# Reading an antibody interface on a fungal barrel protein, swap by swap

The target is a stress-response A/B barrel domain-containing protein from Helotiales, an order of fungi. The site is a mostly helical surface, formed by two stretches that lie far apart in the sequence, with a mix of hydrophobic, polar and charged side chains.

Target sequence: MTTEITRVTMIKIPEQYLDIALKGFETFTKNQKKDGEPYILSMAAGLAQGHVKEQGYTFVTKSVFKSKDDMEYYEKKCEGHLEYKKFLKENASVEGLMTCYFTSGVSWEIS

The binder is an antibody Fv, made of the variable domains of a heavy chain (HC) and a light chain (LC).

Starting design: VH: QVQLVQSGAEVKKPGASVKVSCKAFGYNFNGSIIHWVRQAPGQGLEWVGWIYGGDGFTNYAQKFQGRVTMTRDTSISTAYMELSRLRSDDTAVYYCARPWGNDPKLAIWGQGTMVTVSS VL: DIQMTQSPSSVSASVGDRVTIACRASESIKDPLNWYQQRPGKAPQLLIYAASKLASGVPSRFSGSGSGTDFTLTINSLQPEDFATYYCQQVHTTRWTFGGGTKLEIK

In silico complex, binder last:
Amino acid sequence: MTTEITRVTMIKIPEQYLDIALKGFETFTKNQKKDGEPYILSMAAGLAQGHVKEQGYTFVTKSVFKSKDDMEYYEKKCEGHLEYKKFLKENASVEGLMTCYFTSGVSWEIS
Amino acid sequence: QVQLVQSGAEVKKPGASVKVSCKAFGYNFNGSIIHWVRQAPGQGLEWVGWIYGGDGFTNYAQKFQGRVTMTRDTSISTAYMELSRLRSDDTAVYYCARPWGNDPKLAIWGQGTMVTVSS
Amino acid sequence: DIQMTQSPSSVSASVGDRVTIACRASESIKDPLNWYQQRPGKAPQLLIYAASKLASGVPSRFSGSGSGTDFTLTINSLQPEDFATYYCQQVHTTRWTFGGGTKLEIK
Repeated sequence: MTTEITRVTMIKIPEQYLDIALKGFETFTKNQKKDGEPYILSMAAGLAQGHVKEQGYTFVTKSVFKSKDDMEYYEKKCEGHLEYKKFLKENASVEGLMTCYFTSGVSWEIS
Repeated sequence: QVQLVQSGAEVKKPGASVKVSCKAFGYNFNGSIIHWVRQAPGQGLEWVGWIYGGDGFTNYAQKFQGRVTMTRDTSISTAYMELSRLRSDDTAVYYCARPWGNDPKLAIWGQGTMVTVSS
Repeated sequence: DIQMTQSPSSVSASVGDRVTIACRASESIKDPLNWYQQRPGKAPQLLIYAASKLASGVPSRFSGSGSGTDFTLTINSLQPEDFATYYCQQVHTTRWTFGGGTKLEIK
């Protein structure tokens, strides 16, 4: 039984580097593969708003995986993801980050 | 080993153009930014701009807008800087350099390319 | 663009001396300042980044400090190989700028 995982990362990136952070995200997500095949169900990134921005978190990413194994592959072995992290460290002044993930708990949709 | 190797010295007349190359070794060229920095004889360092290897997006210093064009060829991991309408005060050593490790900084430098503009 | 002003433009000193080089930004910068060393006839080399962090392989006699608009590079116990020109660089904006340089000459 596949348990979908939603992973969210919030990153402290100075405002002047946000454009290159978005460009890097767009470029590197196209190459995030497992055994040559796409495995990430969805990805998004954007500029943070609200309380997290007040605490310095200016950049947010979201990714969805079909299993915890795929999320752990993403974190530890996915070359495209590791290259994005290196790109971000080299070209933006990353001042901190926080990451969480959750499985499906309670949900509903308007149909 | 990560390194940047540049093309050889150039001699040009005023009004001409020059194109300097910078070949990258030992890393994923598509995942990095290459900066260009110049230095006129006896003068300081002057940042010219950068190009992103992945999609070719560029950012130029205001002084060089309209005269500099940076391109790259990902199949041979090479960045190029072309400077047009050359003047004698464009005589300089032109360096390519790239960030490495944490925080923005130019940790890896090419050997430099001397460009001489004379009548 | 942010202008970086270095002082002095040159300094003569003896081996063993303590030398301090200043760099001032035209406006407050949040990101730390970088310092480069350039020996005659060579490409620049990264010396200090993030205002105060030593690059790999840089001797501990080098130190950097400062924030906002005012930054310094200090060389404690000057050595013969420290004869070079030193440049500061701001990386606060995406259009990076260097200081004018400080030439360190050994008496």

Binder residues carry an HC or LC label, and numbering runs sequentially along each chain instead of following an antibody scheme. Each trial makes a swap in the parent sequence, meaning the best design so far. All structures and outcomes here are computed predictions, plausible but untested by experiment.

## Trial 1: HC G101→A

Problem: Would HC G101→A be a step backward for this binder?

Solution: Yes, predicted binding worsens sharply. HC G101, in CDR-H3, only grazes target K89 and E90, yet adding a methyl group leaves the model without a reliable binding arrangement. The loop may need glycine's small size or its unusual backbone freedom.

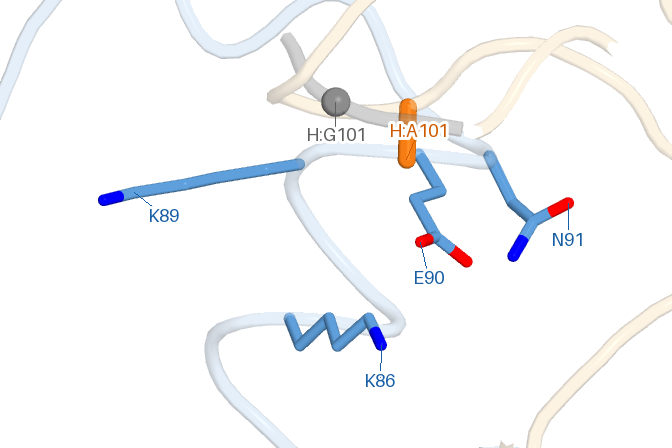
HC G101→A laid onto the parent's pose, with the old residue in gray, the new one in orange and target K86, K89, E90 and N91 in blue. These views use one predicted model apiece and draw its polar contacts as dashes; a bond that most other predictions lack is treated as absent in the text.

## Trial 2: HC Y52→D

Problem: After HC Y52→D, does the binder hold the target more or less avidly?

Solution: Far less avidly, the model suggests. HC Y52, in CDR-H2, rests against target F87, while the aspartate variant cannot be placed with confidence. A short, charged side chain is probably a poor substitute for a ring beside this hydrophobic residue.

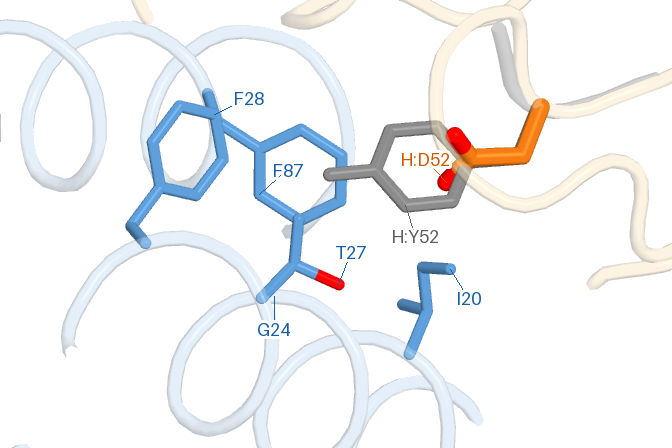
HC Y52→D laid onto the parent's pose, with target I20, G24, T27, F28 and F87.

## Trial 3: HC Y52→I

Problem: Is HC Y52→I deleterious to binding?

Solution: Yes, it is predicted to be deleterious. Isoleucine replaces the ring that meets target F87 with a branched hydrocarbon, and no dependable pose emerges. Hydrophobicity alone seems insufficient here, so shape may matter too.

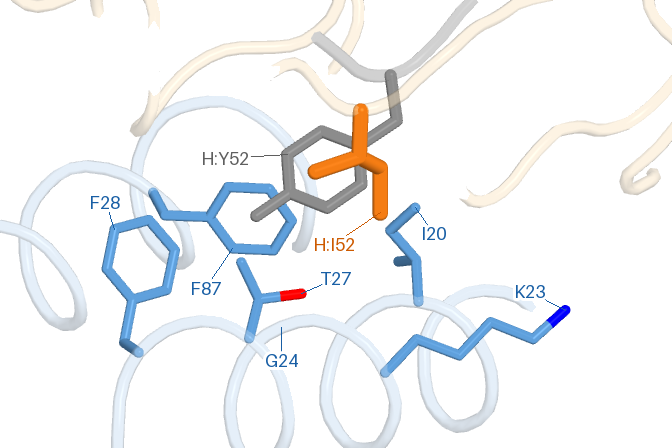
HC Y52→I among target I20, K23, T27, F28 and F87.

## Trial 4: HC G101→Y

Problem: Does HC G101→Y gain or lose affinity compared with the parent sequence?

Solution: It loses a great deal of predicted affinity. Where glycine sits lightly against target K89 and E90, tyrosine leaves the docking uncertain. As with alanine, crowding or a strained loop is a plausible cause.

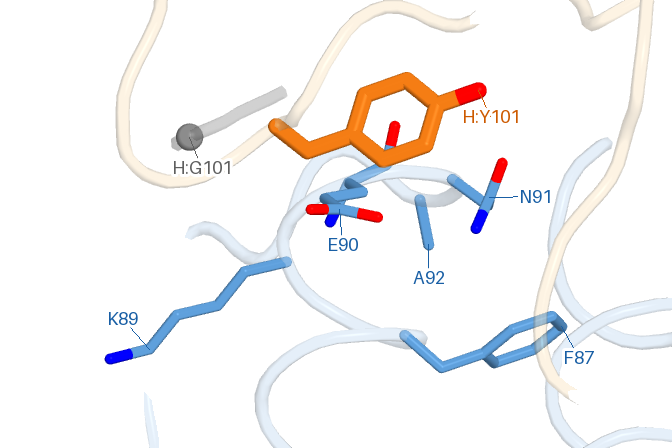
HC G101→Y laid onto the parent's pose, near target F87, K89, E90 and N91.

## Trial 5: HC G31→F

Problem: Should HC G31→F be avoided?

Solution: No, it greatly boosts predicted binding. HC G31, in CDR-H1, hardly reaches target F28 and F87. Phenylalanine nestles against target T27, F28, N31, E83 and Y84, spanning both stretches of the site. The ring probably fills space that glycine left empty, burying itself beside the target's own aromatics. This variant becomes the parent sequence.

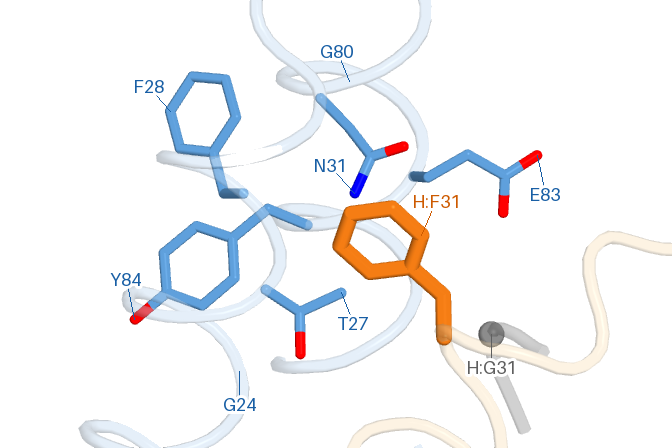
HC G31→F with target T27, F28, N31, E83 and Y84.

## Trial 6: HC G101→R

Problem: Would HC G101→R set this binder back?

Solution: Yes, modelled binding becomes much worse. Glycine skims target K89 and E90, and although arginine could in principle pair with that glutamate, the variant has no trustworthy pose. Small, aromatic and charged replacements all fare badly, which suggests a need for glycine itself.

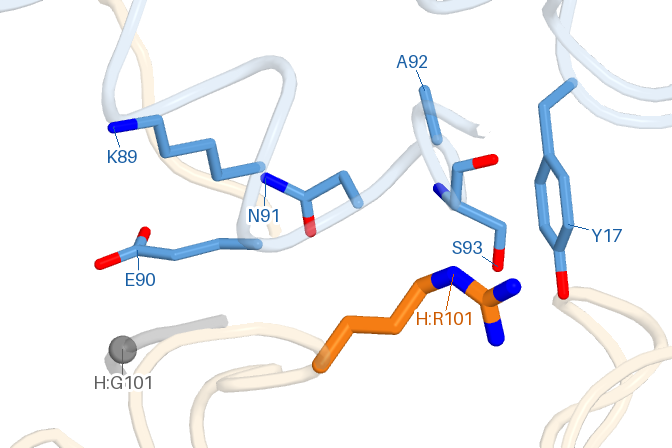
HC G101→R laid onto the parent's pose, near target Y17, K89, E90, N91 and S93.

## Trial 7: HC N102→Q

Problem: After HC N102→Q, is the target bound more or less avidly?

Solution: Apparently neither; predicted binding is about the same. At this CDR-H3 position, both asparagine and the longer glutamine merely brush target K89. The extra reach finds no new partner, and the parent sequence stays.

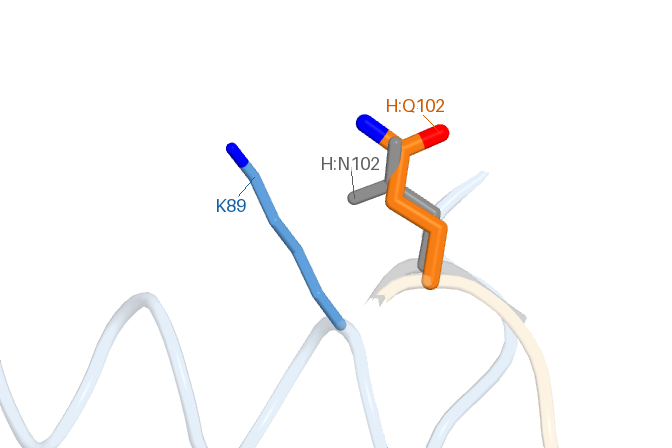
HC N102→Q beside target K89.

## Trial 8: HC W100→Q

Problem: Does HC W100→Q harm binding?

Solution: No, it is computed to be neutral. HC W100, in CDR-H3, lies against target K86, whereas glutamine only just reaches target E90. Meanwhile, HC P104 gains contact with target Y17. That may compensate, or the tryptophan may simply contribute little. The swap is not kept.

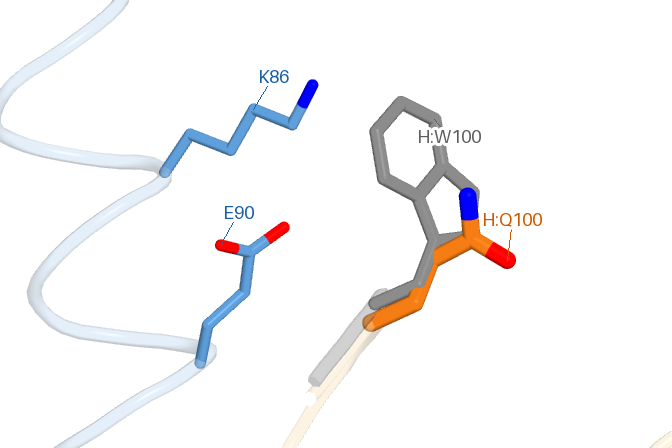
HC W100→Q with target K86 and E90.

## Trial 9: HC Y52→F

Problem: Does HC Y52→F gain or lose affinity relative to the parent sequence?

Solution: Neither; predicted affinity is conserved. In the current parent, HC Y52 touches target I20, K23 and F87 and hydrogen-bonds to T27. Phenylalanine gives up that bond but fits against target I20, G24, T27 and F87. The ring therefore seems more important than its hydroxyl. Tyrosine stays.

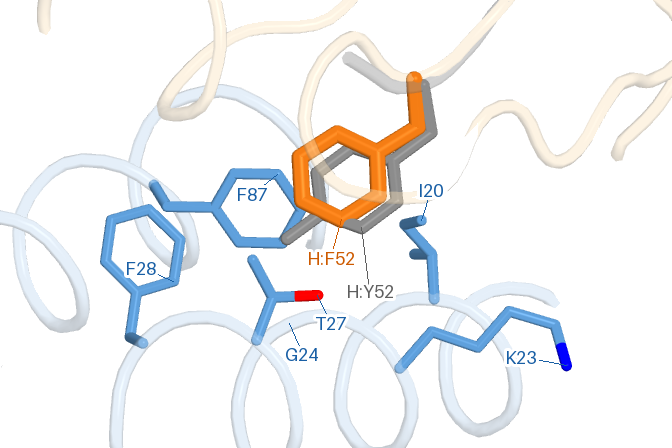
HC Y52→F among target I20, K23, G24, T27 and F87.

## Trial 10: HC Y52→K

Problem: Is HC Y52→K a swap to avoid?

Solution: Yes, predicted binding drops steeply. With lysine in place of the ring that meets target I20, K23 and F87, the model finds no convincing fit. Burying a positive charge among hydrophobic residues, close to another lysine, is likely to be costly.

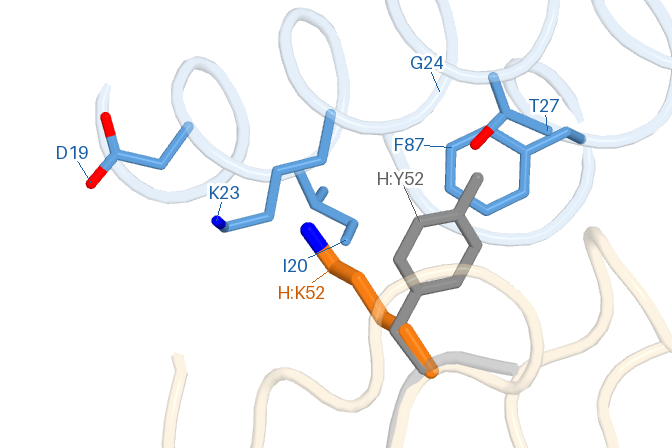
HC Y52→K laid onto the parent's pose, with target D19, I20, K23, T27 and F87.

## Trial 11: HC Y52→R

Problem: Would HC Y52→R be a step backward?

Solution: Yes, a long one in predicted binding. Tyrosine's packing and its hydrogen bond to target T27 give way to an uncertain pose. Arginine has a flat tip, but its charge and flexibility probably keep it from standing in for an aromatic ring.

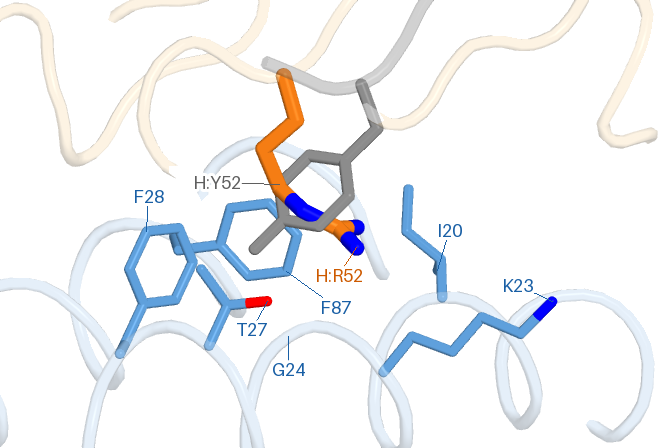
HC Y52→R among target I20, K23, T27, F28 and F87.

## Trial 12: LC H92→T

Problem: With LC H92→T, does the antibody bind more or less avidly?

Solution: Neither, it seems; modelled binding looks unchanged. This CDR-L3 position makes a backbone hydrogen bond to target Q16 with either residue, which may explain the tolerance. LC T94 loses its contact with target Q16 at no evident cost. The parent sequence keeps histidine.

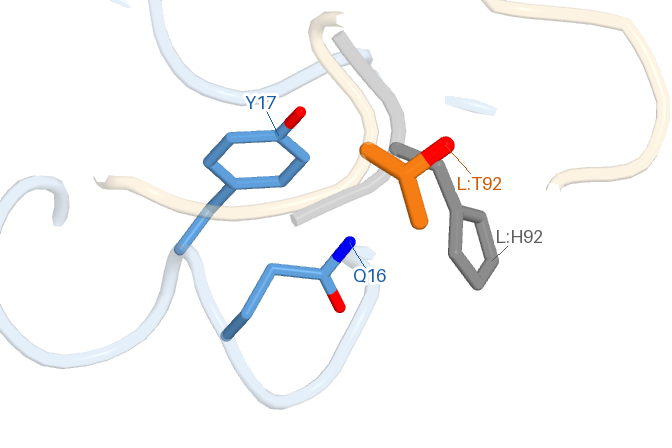
LC H92→T beside target Q16 and Y17.

## Trial 13: HC D55→K

Problem: Is HC D55→K deleterious to binding?

Solution: Yes, severely so in the prediction. HC D55, in CDR-H2, forms a salt bridge with target K23. Lysine pairs with target E26 instead, but also comes near the positive charge of target K30. Elsewhere, HC F31 loses contact with target F28 and Y84, and HC P104 with target S93. The new salt bridge apparently cannot repay the lost one, the repulsion and the disturbed packing.

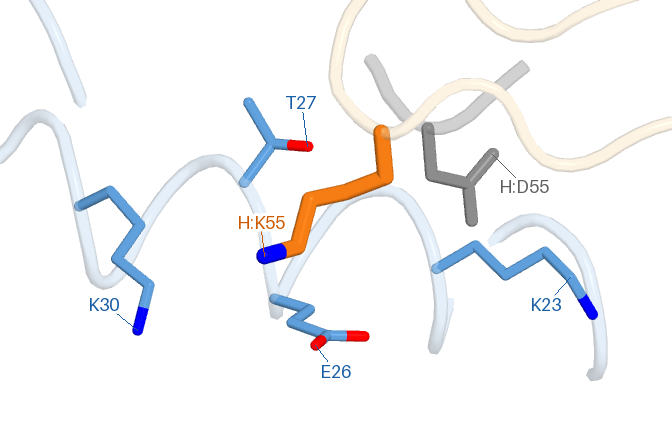
HC D55→K with target K23, E26, T27 and K30.

## Trial 14: HC F57→K

Problem: Compared with the parent sequence, does HC F57→K gain or lose affinity?

Solution: It loses predicted affinity. Both residues at this CDR-H2 position lean on target K23, and HC P104 even gains contact with target Y17, so the contacts do not explain the loss. Placing one lysine near another may be unfavorable.

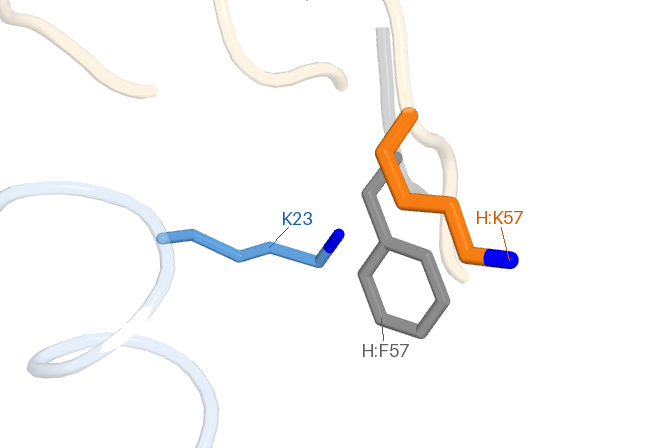
HC F57→K beside target K23.

## Trial 15: HC G54→A

Problem: Should HC G54→A be avoided?

Solution: Not necessarily; it is predicted to be neutral. The added methyl turns a glancing CDR-H2 contact with target T27 into closer packing, while HC F31 loses touch with target Y84. The two effects may cancel, and the swap is not carried forward.

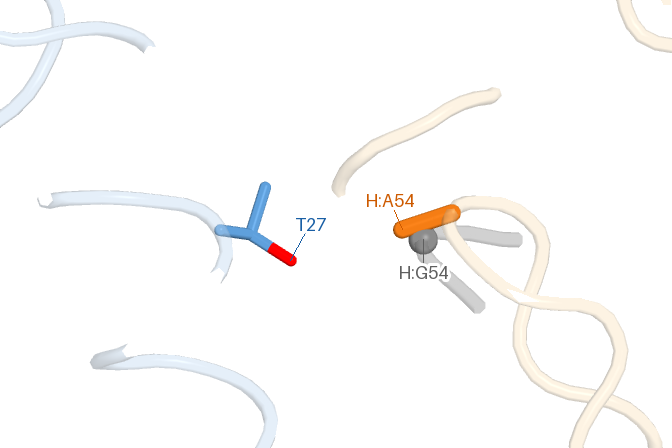
HC G54→A beside target T27.

## Trial 16: HC N30→I

Problem: Would HC N30→I be a step backward for this binder?

Solution: No, it is a predicted step forward. HC N30, in CDR-H1, scarcely meets target T27, whereas isoleucine settles against it. Threonine has a methyl group as well as a hydroxyl, so a hydrophobic neighbor plausibly suits it. The swap joins HC G31→F in the parent sequence.

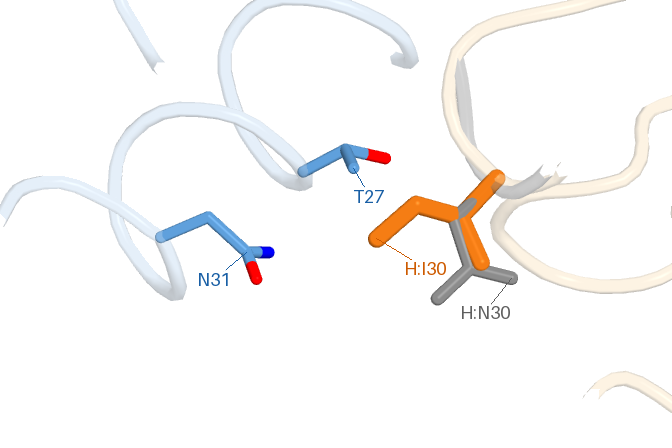
HC N30→I with target T27 and N31.

## Trial 17: HC P99→L

Problem: After HC P99→L, does the binder hold on more or less avidly?

Solution: Less avidly, according to the model. HC P99, in CDR-H3, presses against target E90, which leucine only grazes. HC D103 loses its backbone hydrogen bond to target K89, HC P104 its contact with target S93, and HC Y52 its contact with target I20.

New backbone hydrogen bonds link HC G101 to target E90 and LC H92 to target Y17, and HC K105 now touches target E90, but these seem not to compensate. Proline's rigid ring probably helps set the loop's shape.

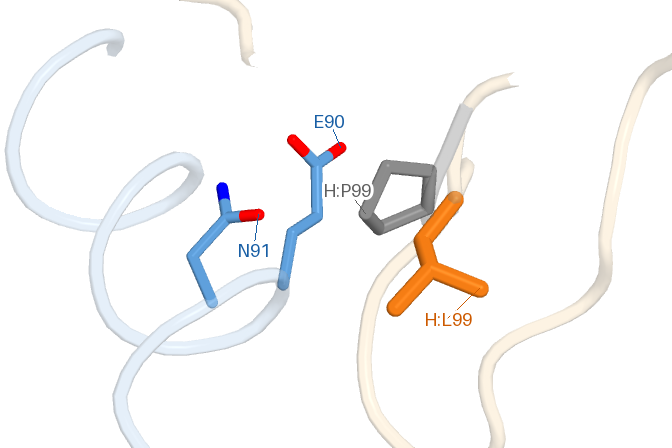
HC P99→L with target E90 and N91.

## Trial 18: HC F57→S

Problem: Is HC F57→S deleterious to binding?

Solution: No, it is predicted to be advantageous. Serine touches target K23 as phenylalanine did, so the contacts offer no clear reason. A small, uncharged polar residue may suit the edge of that lysine better than a bulky ring or another positive charge. The swap is kept.

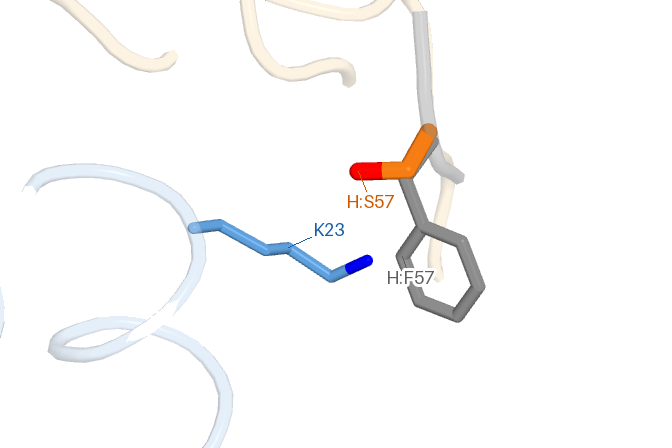
HC F57→S beside target K23.

## The final design: HC N30→I/G31→F/F57→S

The best design of the series carries HC N30→I/G31→F/F57→S. It is predicted to bind far better than the start, and its interface is modelled with confidence.

Final design: VH: QVQLVQSGAEVKKPGASVKVSCKAFGYNFIFSIIHWVRQAPGQGLEWVGWIYGGDGSTNYAQKFQGRVTMTRDTSISTAYMELSRLRSDDTAVYYCARPWGNDPKLAIWGQGTMVTVSS VL: DIQMTQSPSSVSASVGDRVTIACRASESIKDPLNWYQQRPGKAPQLLIYAASKLASGVPSRFSGSGSGTDFTLTINSLQPEDFATYYCQQVHTTRWTFGGGTKLEIK

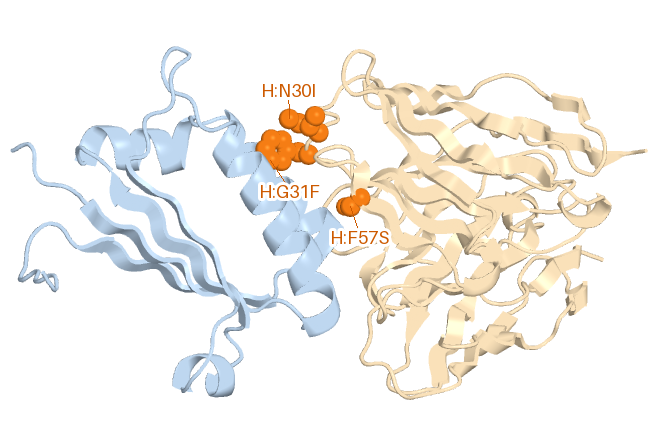
The whole final complex, with the target in pale blue, the binder in pale orange and the side chains of HC N30→I/G31→F/F57→S as orange spheres.

## What this target wants from a binder

The predictions favor aromatic rings where the site's two helical stretches meet. HC F31, the source of the largest modelled gain, lies against target F28, Y84 and their neighbors, and hydrophobic HC I30 adds packing at target T27. HC position 52 does best with tyrosine or phenylalanine against target F87, while isoleucine and the charged residues tried there are disfavored.

Around target K23, the model prefers acidic HC D55 for a salt bridge and small, polar HC S57 alongside it. Lysine is best avoided at both positions.

Near target K89 and E90, loop shape appears to count for more than side-chain bulk. The predictions favor keeping HC P99 and especially HC G101, despite how little that glycine touches. The final model also pairs HC R98 with target E90 and has backbone hydrogen bonds from HC D103 to target K89 and from LC V91 to target Y17, though no swap tests these binder positions.

HC G54, HC W100, HC N102 and LC H92 each accept the one replacement tried with little change in predicted binding, so they look like the more forgiving parts of this interface.